The starting design was a 91-residue minibinder that lay with its second and fourth helices against the target, a NIF system FeS cluster assembly NifU N-terminal domain-containing protein. All structures and outcomes described here were computed, and no affinity was measured.

Target sequence: MSKEAKIRDKEGKAWLYTDVVKDHFFNPKNLLKHGEEENYNADASGRVGSPACGDEMALWLKIDKKSERITECKWQTFGCASAIASTSMLSVMVTENGGMKVDDALKIKPQDILARLGGLPARKVHCSVLGDQALRTAINDWFQKTGQNQRIINV

Starting binder sequence: SNYKNLPPMQNEVRLLMRKKRTKADRLRRRIVLNLIDSVAVIIAKLGEPGKEKSEEEVREIVREIVRAAQRAKNADEVREGVVDTLERWRN

A model of the two together, with the target as the first chain:
């Protein structure tokens, strides 16, 4: 067969997963293992999607109250490789360099995640949205739990 | 499209996992189906020119993934089974 096993973007260009995407898929960072949820004393959590939709994302945060920096970010997903890689990358983005302040984490957009990954196939770009939405949901949970309801955002 | 020459891996998974008697069976199937498109792209990336996986090799990769998923005790083990299978077939 002369046909190639490739995925093309909307302009018809051949697209392959970048080495960054593959690393985060094969070696996911900050993955919370099944069964460890109850012993992980998170300060906040967020869940988006549902098992019925086939895409589910859960994200847990530890946040230093004084600095408001995210000190840990753990996650789980039943999603595809792109969802795994994008959420793994997001977890690194918010915890690197001493941890991101919650207000700065709220400025992250799906395209920031995509840029760090080196891109995703056009039909998989929406996978970065789930991780971003889960993060925003978790930060809202923190605002609610700490009595800061005036800071709650639309997700 | 570039991946349309691969066997229809989703159809093979649906056939091999057609029995969905429990919530765990349904979850296993969904996790595999969510990952299987990515497997097709990864298989294409793993192959060197002239060393592409044959149709029968792709079917065997899918069978290994399904067998691992059916033995998995949780969602982590389903995903790990996919990853471990792909690593074994990388070469």
């Amino acid at each position: 067969m002369s046909k190639e096993a490739k995925i093309r973007d909307k302009e018809g260009k051949a697209w392959l997963y970048t080495d960054v995407v593959k690393d985060h898929f094969f070696n996911p960072k900050n993955l919370l293992k099944h069964g460890e949820e109850e012993n992980y004393n998170a300060d906040a959590s967020g869940r988006v999607g549902s098992p019925a939709c086939g895409d589910e994302m859960a994200l847990w945060l530890k946040i230093d109250k004084k600095s408001e920096r995210i000190t840990e970010c753990k996650w789980q997903t039943f999603g595809c490789a792109s969802a795994i890689a994008s959420t793994s990358m997001l977890s690194v983005m918010v915890t690197e360099n001493g941890g991101m302040k919650v207000d700065d984490a709220l400025k992250i957009k799906p395209q920031d995640i995509l840029a760090r990954l080196g891109g995703l196939p056009a039909r998989k770009v929406h996978c970065s949205v789930l991780g971003d939405q889960a993060l925003r949901t978790a930060i809202n949970d923190w605002f609610q739990k700490t009595g800061q309801n005036q800071r709650i955002i639309n997700v | 499209s570039n991946y349309k020459n691969l066997p229809p891996m989703q159809n093979e998974v649906r056939l091999l996992m057609r029995k969905k008697r429990t919530k765990a069976d349904r979850l296993r199937r969904r996790i595999v189906l969510n990952l299987i498109d990515s497997v097709a792209v990864i298989i294409a990336k793993l192959g060197e020119p002239g060393k592409e996986k044959s149709e029968e090799e792709v079917r065997e990769i899918v069978r290994e993934i399904v067998r691992a998923a059916q033995r998995a005790k949780n969602a982590d083990e389903v995903r790990e089974g996919v990853v471990d299978t792909l690593e074994r077939w990388r070469n």

Binder helix 2 ran across the target loops bearing Tyr17, Gly54 and Phe78, while helix 4 reached target Lys33 and His34. Both helices rested on Phe25 and Phe26, an aromatic pair on a target helix. Each variant was compared with the reference, the best design up to that point. Residues below belong to the binder unless assigned to the target.

The Ser1Leu+Asp76Leu variant greatly reduced predicted binding relative to the starting design. Ser1, in a loop, had no lasting contact, whereas Asp76 on helix 4 lay against target Lys33 and His34 and hydrogen-bonded to the latter's backbone. A leucine side chain cannot make that bond, which may have mattered, although the variant could not be placed reliably on the target.

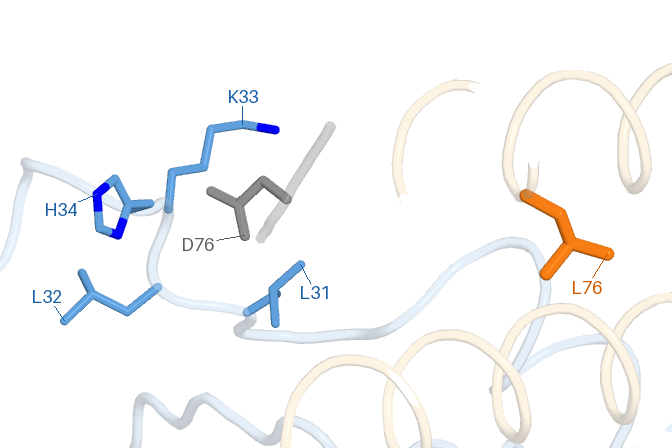
Asp76Leu overlaid on the reference pose near target Lys33 and His34, with the old side chain gray, the new one orange and target residues blue. In every panel, a dashed line is a polar contact in that particular model; the text goes by what most predictions agree on, which may be fewer bonds.

With the reference as the baseline, Leu27Val+Arg79Met sharply lowered predicted affinity. Leu27 on helix 2 had touched target Phe78, and Arg79 on helix 4 had met target Pro28 and Ile84. Valine has a shorter reach and methionine lacks arginine's charged tip, but without a dependable pose neither change could be singled out.

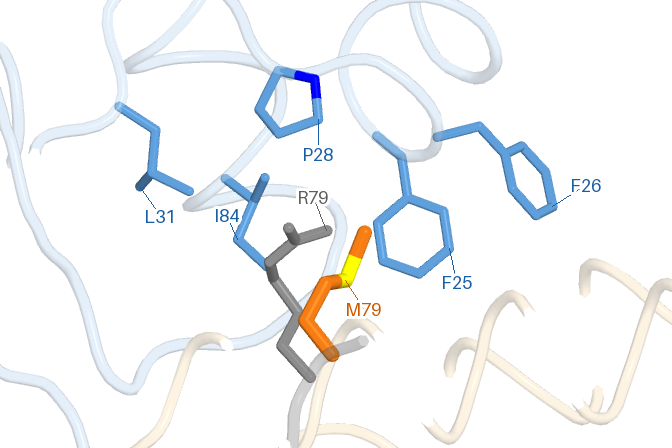
Arg79Met overlaid on the reference pose, with target Phe25, Pro28 and Ile84.

Against Tyr3Val+Asn34Ser, the reference was predicted to be much the better binder. Tyr3 on helix 1 had only grazed target Arg123, while Asn34 on helix 2 had hydrogen-bonded to the backbone of target Gly54 and Phe78. The new arrangement was uncertain, but serine is plausibly too short to span those two loops.

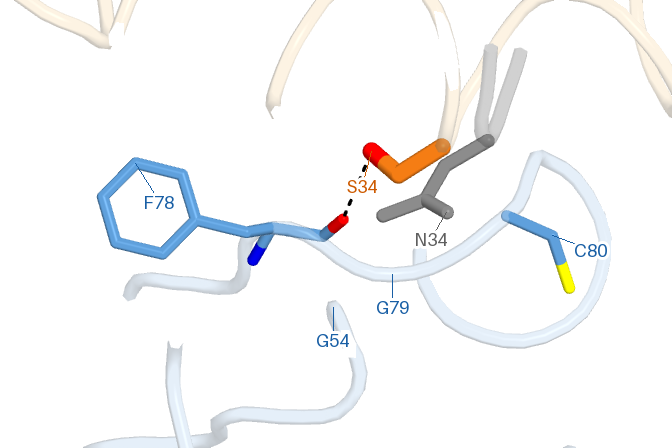
Asn34Ser among target Gly54, Phe78, Gly79 and Cys80.

According to the structural model, Leu6Arg+Ser38Tyr greatly decreased binding, and it gave no trustworthy pose. Leu6 on helix 1 had no regular partner. Ser38 on helix 2 had fitted against target Ala81, hydrogen-bonding to its backbone and to target Tyr17. Tyrosine retains a hydroxyl, but its ring probably needs more room than this site offers.

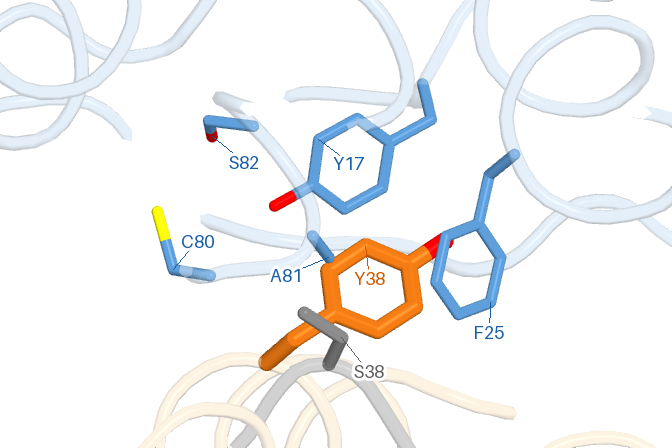
Ser38Tyr beside target Tyr17, Phe25 and Ala81.

Next came Tyr3Phe+Arg29Glu, for which predicted affinity worsened. The pair removed a hydroxyl at the edge of the interface and reversed a charge on helix 2. Since Tyr3 had scarcely reached the target, Arg29 had no stable contact and the new pose was unresolved, the contacts did not explain the loss.

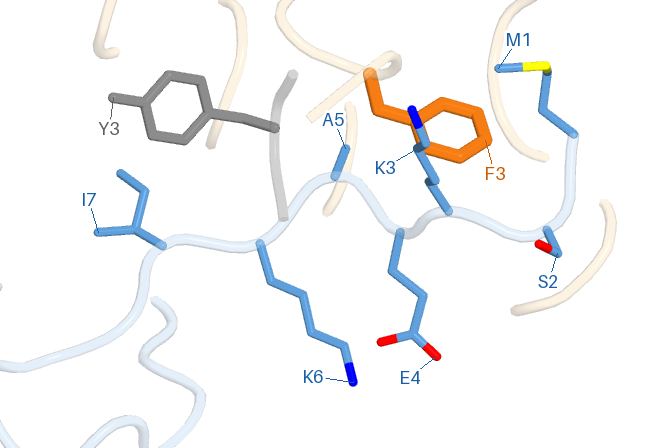
Tyr3Phe overlaid on the reference pose, with target residues Met1 to Ile7.

The computed interface of Ser1Gln+Asp76Asn was likely far worse than that of the reference, and its geometry was uncertain. Asparagine is about the size of aspartate but neutral, so it may suit the surroundings of target Lys33 and His34 less well. A contribution from position 1 could not be excluded.

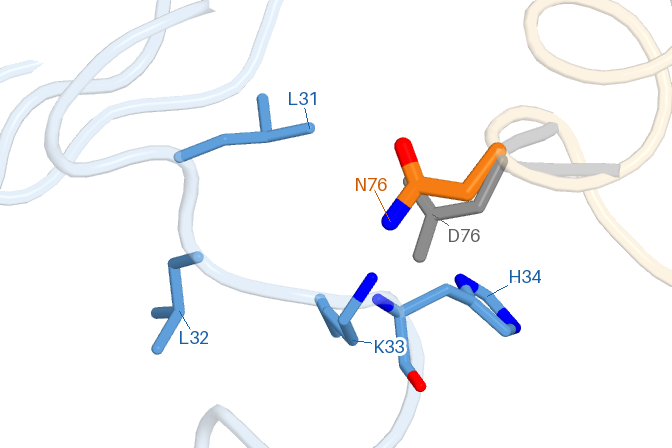
Asp76Asn overlaid on the reference pose beside target Lys33 and His34.

The effect of Tyr3His+Arg30Ser was to reduce predicted binding. Arg30 on helix 2 had hydrogen-bonded to the backbone of target Pro51 and leaned on target Gly54. Serine would probably fall short of both, although no reliable pose showed this and the ring at position 3 had changed too.

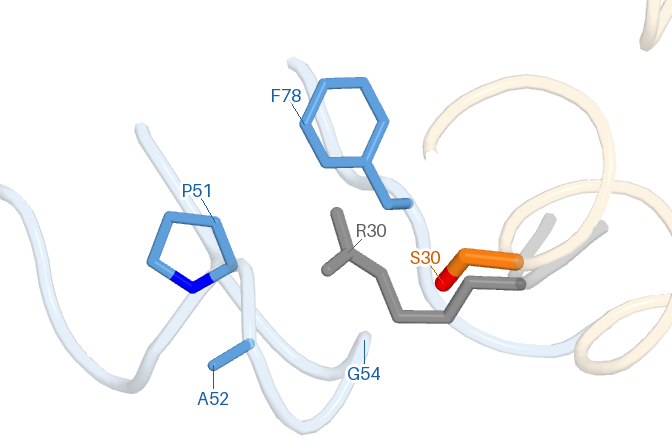
Arg30Ser with target Pro51, Gly54 and Phe78.

Relative to the reference, Leu27Glu+Leu86Phe lowered predicted affinity steeply. The leucines had made nonpolar contacts, Leu27 with target Phe78 and Leu86, on helix 4, with target Phe26. A charge beside the first ring or added bulk beside the second could have been responsible, but the complex was too uncertain to tell.

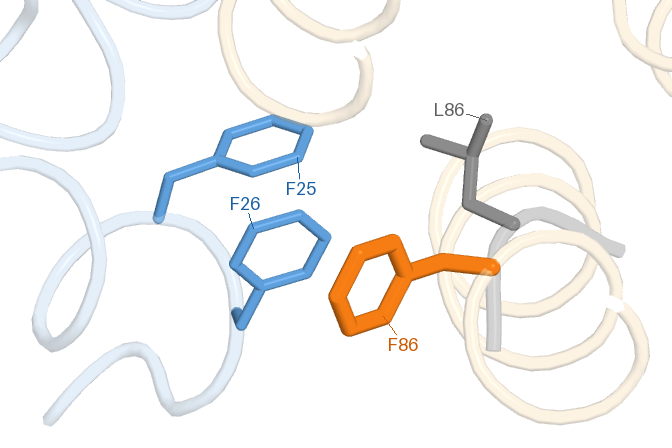
Leu86Phe next to target Phe25 and Phe26.

With Lys45Gln+Ala75Asp, the reference was outperformed in predicted binding. Lys45 on helix 2 had sat close to the like charge of target Lys22, whereas glutamine lay against target Leu16 and Tyr17 and hydrogen-bonded to the latter's backbone. On helix 4, Asp75 kept alanine's contact with target Phe78 and added a hydrogen bond to target His34. The binder also shifted, bringing Tyr3 onto target Arg8 and Asp9 and Leu6 onto target Ile7, while Arg30 eased away from target Gly54. Relief of repulsion and the new bonds may both have helped. This variant became the reference.

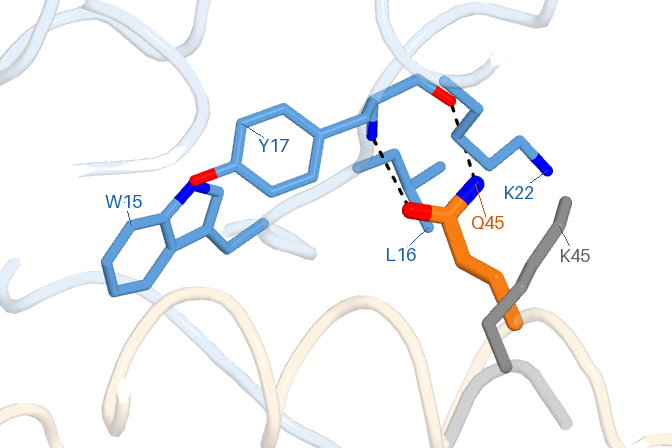
Lys45Gln with target Leu16, Tyr17 and Lys22.

In the model, Asp37Glu+Pro49Glu increased binding further. Asp37 had rested on target Trp15, and the longer glutamate formed salt bridges with target Arg123 and Lys124. Farther along helix 2, Glu49 paired with target Lys22, where proline had made no consistent contact. Matching these basic residues with acids apparently suited the surface. Arg90 also gained contact with target Phe26, while the recent helix 1 contacts disappeared. Both substitutions were carried forward.

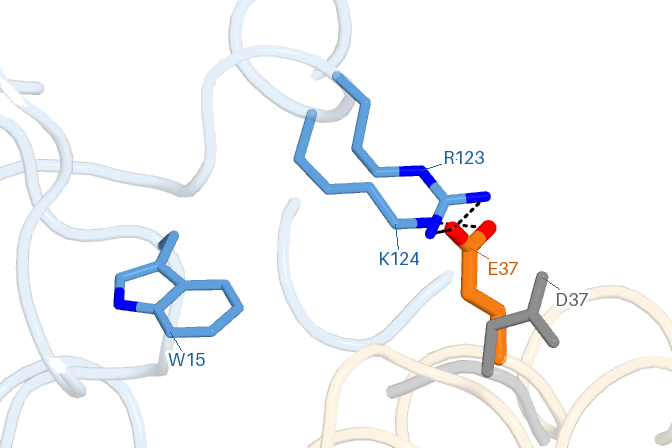
Asp37Glu with target Trp15, Arg123 and Lys124.

Lys20Ala+Asp75Pro followed, and predicted affinity improved. Loop position 20 had no settled contact before or after. Asp75 by now touched only target Phe78, whereas proline lay against target His34 as well. Its rigid ring is often well accommodated at the start of a helix and may have fitted these aromatic neighbors, although its effect was not isolated. The pair entered the reference.

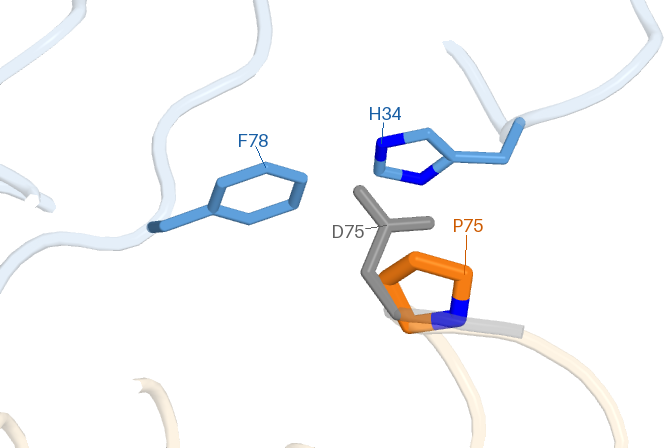
Asp75Pro with target His34 and Phe78.

The modelled interface of Tyr3Val+Arg30Val was likely about equal to that of the reference, which was retained. Tyr3 had come to lie on target Trp15 and hydrogen-bond to target Arg123, and valine kept only the first contact. Val30 gave up a marginal touch on target Gly54, while Asn34 gained contact with target Gly79. This tolerance hinted that Asn34Ser had driven the earlier loss alongside Tyr3Val, though the background differed.

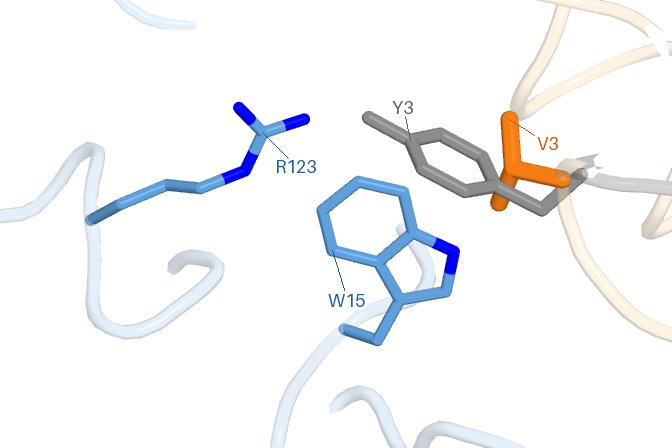
Tyr3Val beside target Trp15 and Arg123.

The Tyr3Ile+Arg79Asp variant severely reduced predicted binding and could not be positioned with confidence. Isoleucine removed the hydrogen-bonding group at position 3, and aspartate put a short acid where a long, basic side chain had met target Ile84. Because valine had just been tolerated at position 3, Arg79Asp seemed the likelier cause.

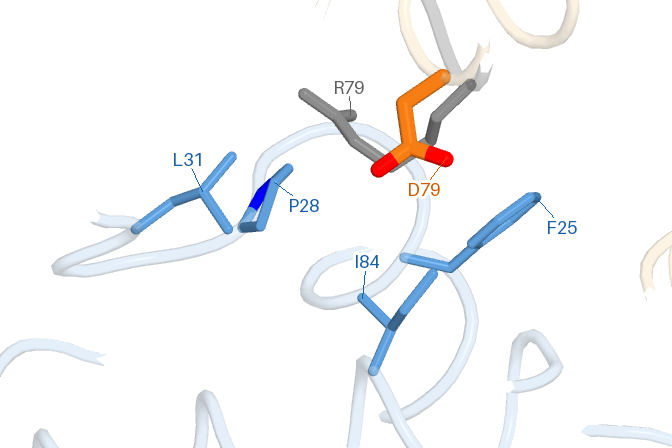
Arg79Asp overlaid on the reference pose near target Pro28 and Ile84.

Compared with the reference, Ile31Lys+Glu37Tyr lowered expected affinity by a wide margin. Lys31 on helix 2 still met target Phe78, but brought a charge to a nonpolar contact. Tyr37 lay against target Arg123 and Lys124 without the salt bridges. Either change could have been costly, despite new contacts from Arg79 to target Pro28 and the backbone of target Phe25.

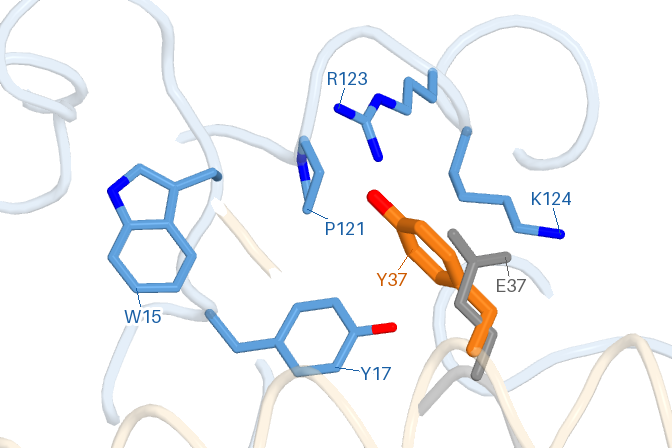
Glu37Tyr among target Trp15, Arg123 and Lys124.

Asp76Glu+Leu86Ile left the reference by far the better predicted binder. Glu76 kept the contact with target Lys33 and the backbone hydrogen bond, but both it and Pro75 ceased to pack against target His34. Ile86 still touched target Phe26. Charge alone may therefore be insufficient at position 76, although altered branching at position 86 could also have contributed.

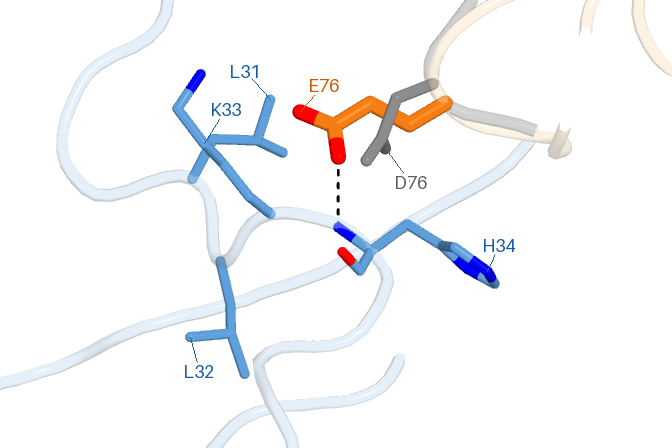
Asp76Glu beside target Lys33 and His34.

The model indicated that Glu37Leu+Gln45Ile strongly decreased binding. Leu37 lost both salt bridges and found no other partner. Ile45 met target Tyr17, Phe25 and Phe26 but could not supply glutamine's hydrogen bond. The binder shifted, and among other rearrangements Tyr3 left target Trp15 and Arg123 for target Ala5. The new nonpolar contacts apparently did not compensate for the polar ones lost.

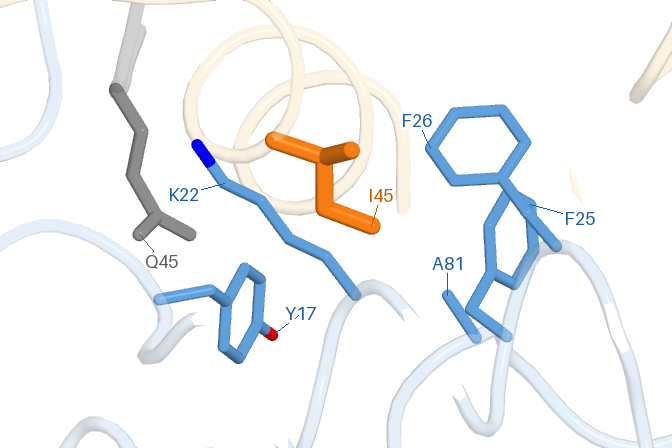
Gln45Ile, with the reference binder overlaid on the new pose, near target Tyr17, Phe25 and Phe26.

For Glu37Asp+Glu87Met, predicted affinity was roughly maintained, and the reference stood. Asp37 lost the salt bridges and only brushed target Lys124. Met87 on helix 4 kept glutamate's contact with target Phe26, and Ala44 gained one with target Trp15. Either the bridges mattered less than having an acid nearby, or the other changes offset their loss.

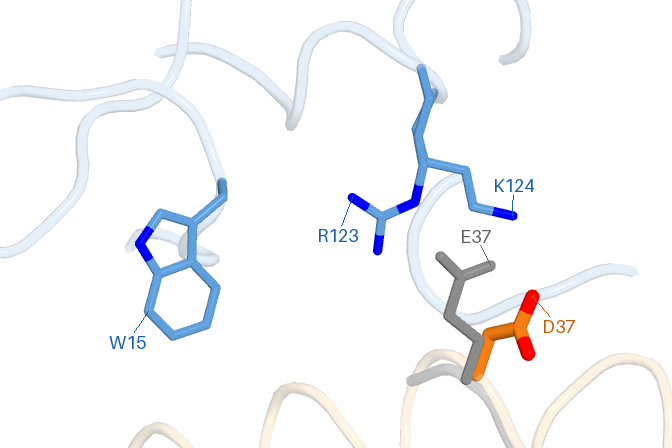
Glu37Asp with target Trp15, Arg123 and Lys124.

The best design overall carried Lys20Ala+Asp37Glu+Lys45Gln+Pro49Glu+Ala75Pro. It ranked far above the starting design in predicted binding, and its interface was modelled with confidence.

Final binder sequence: SNYKNLPPMQNEVRLLMRKARTKADRLRRRIVLNLIESVAVIIAQLGEEGKEKSEEEVREIVREIVRAAQRAKNPDEVREGVVDTLERWRN

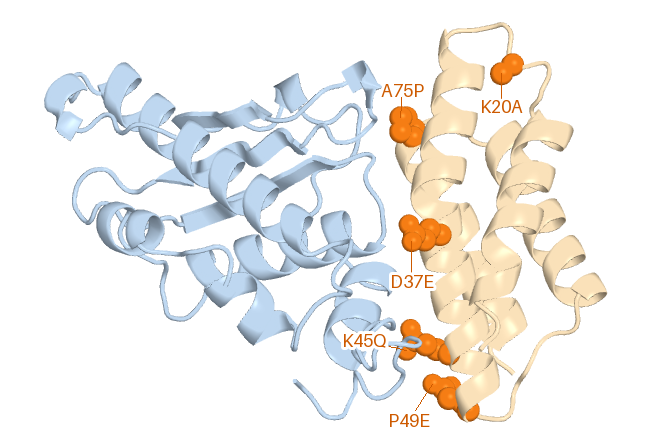
The final complex, with the target pale blue, the binder pale orange and the side chains that differ from the start as orange spheres.

Taken together, the predictions favored a binder that covered the target's aromatic residues with closely fitted nonpolar side chains. Leu27, Ile31 and Pro75 met target Phe78, Val41 and Ile42 met target Tyr17, and Leu35, Ile42, Val83 and Leu86 covered the target's Phe25 and Phe26 pair. Asn34, Ser38, Gln45 and Asp76 supplied polar groups of suitable length to bond to the target backbone. Acids at positions 37 and 49 faced target Arg123, Lys124 and Lys22, and the long Arg79 reached target Ile84. Positions 3, 30 and 87 accepted some change in the final background.

Because substitutions came in pairs, these assignments remain inferences. Within that limit, the predictions argued against charges at positions 27 and 31, a shorter residue at 34, bulk at 38, an uncharged residue at 37, a positive charge beside target Lys22, and even conservative replacement of Asp76 or Leu86.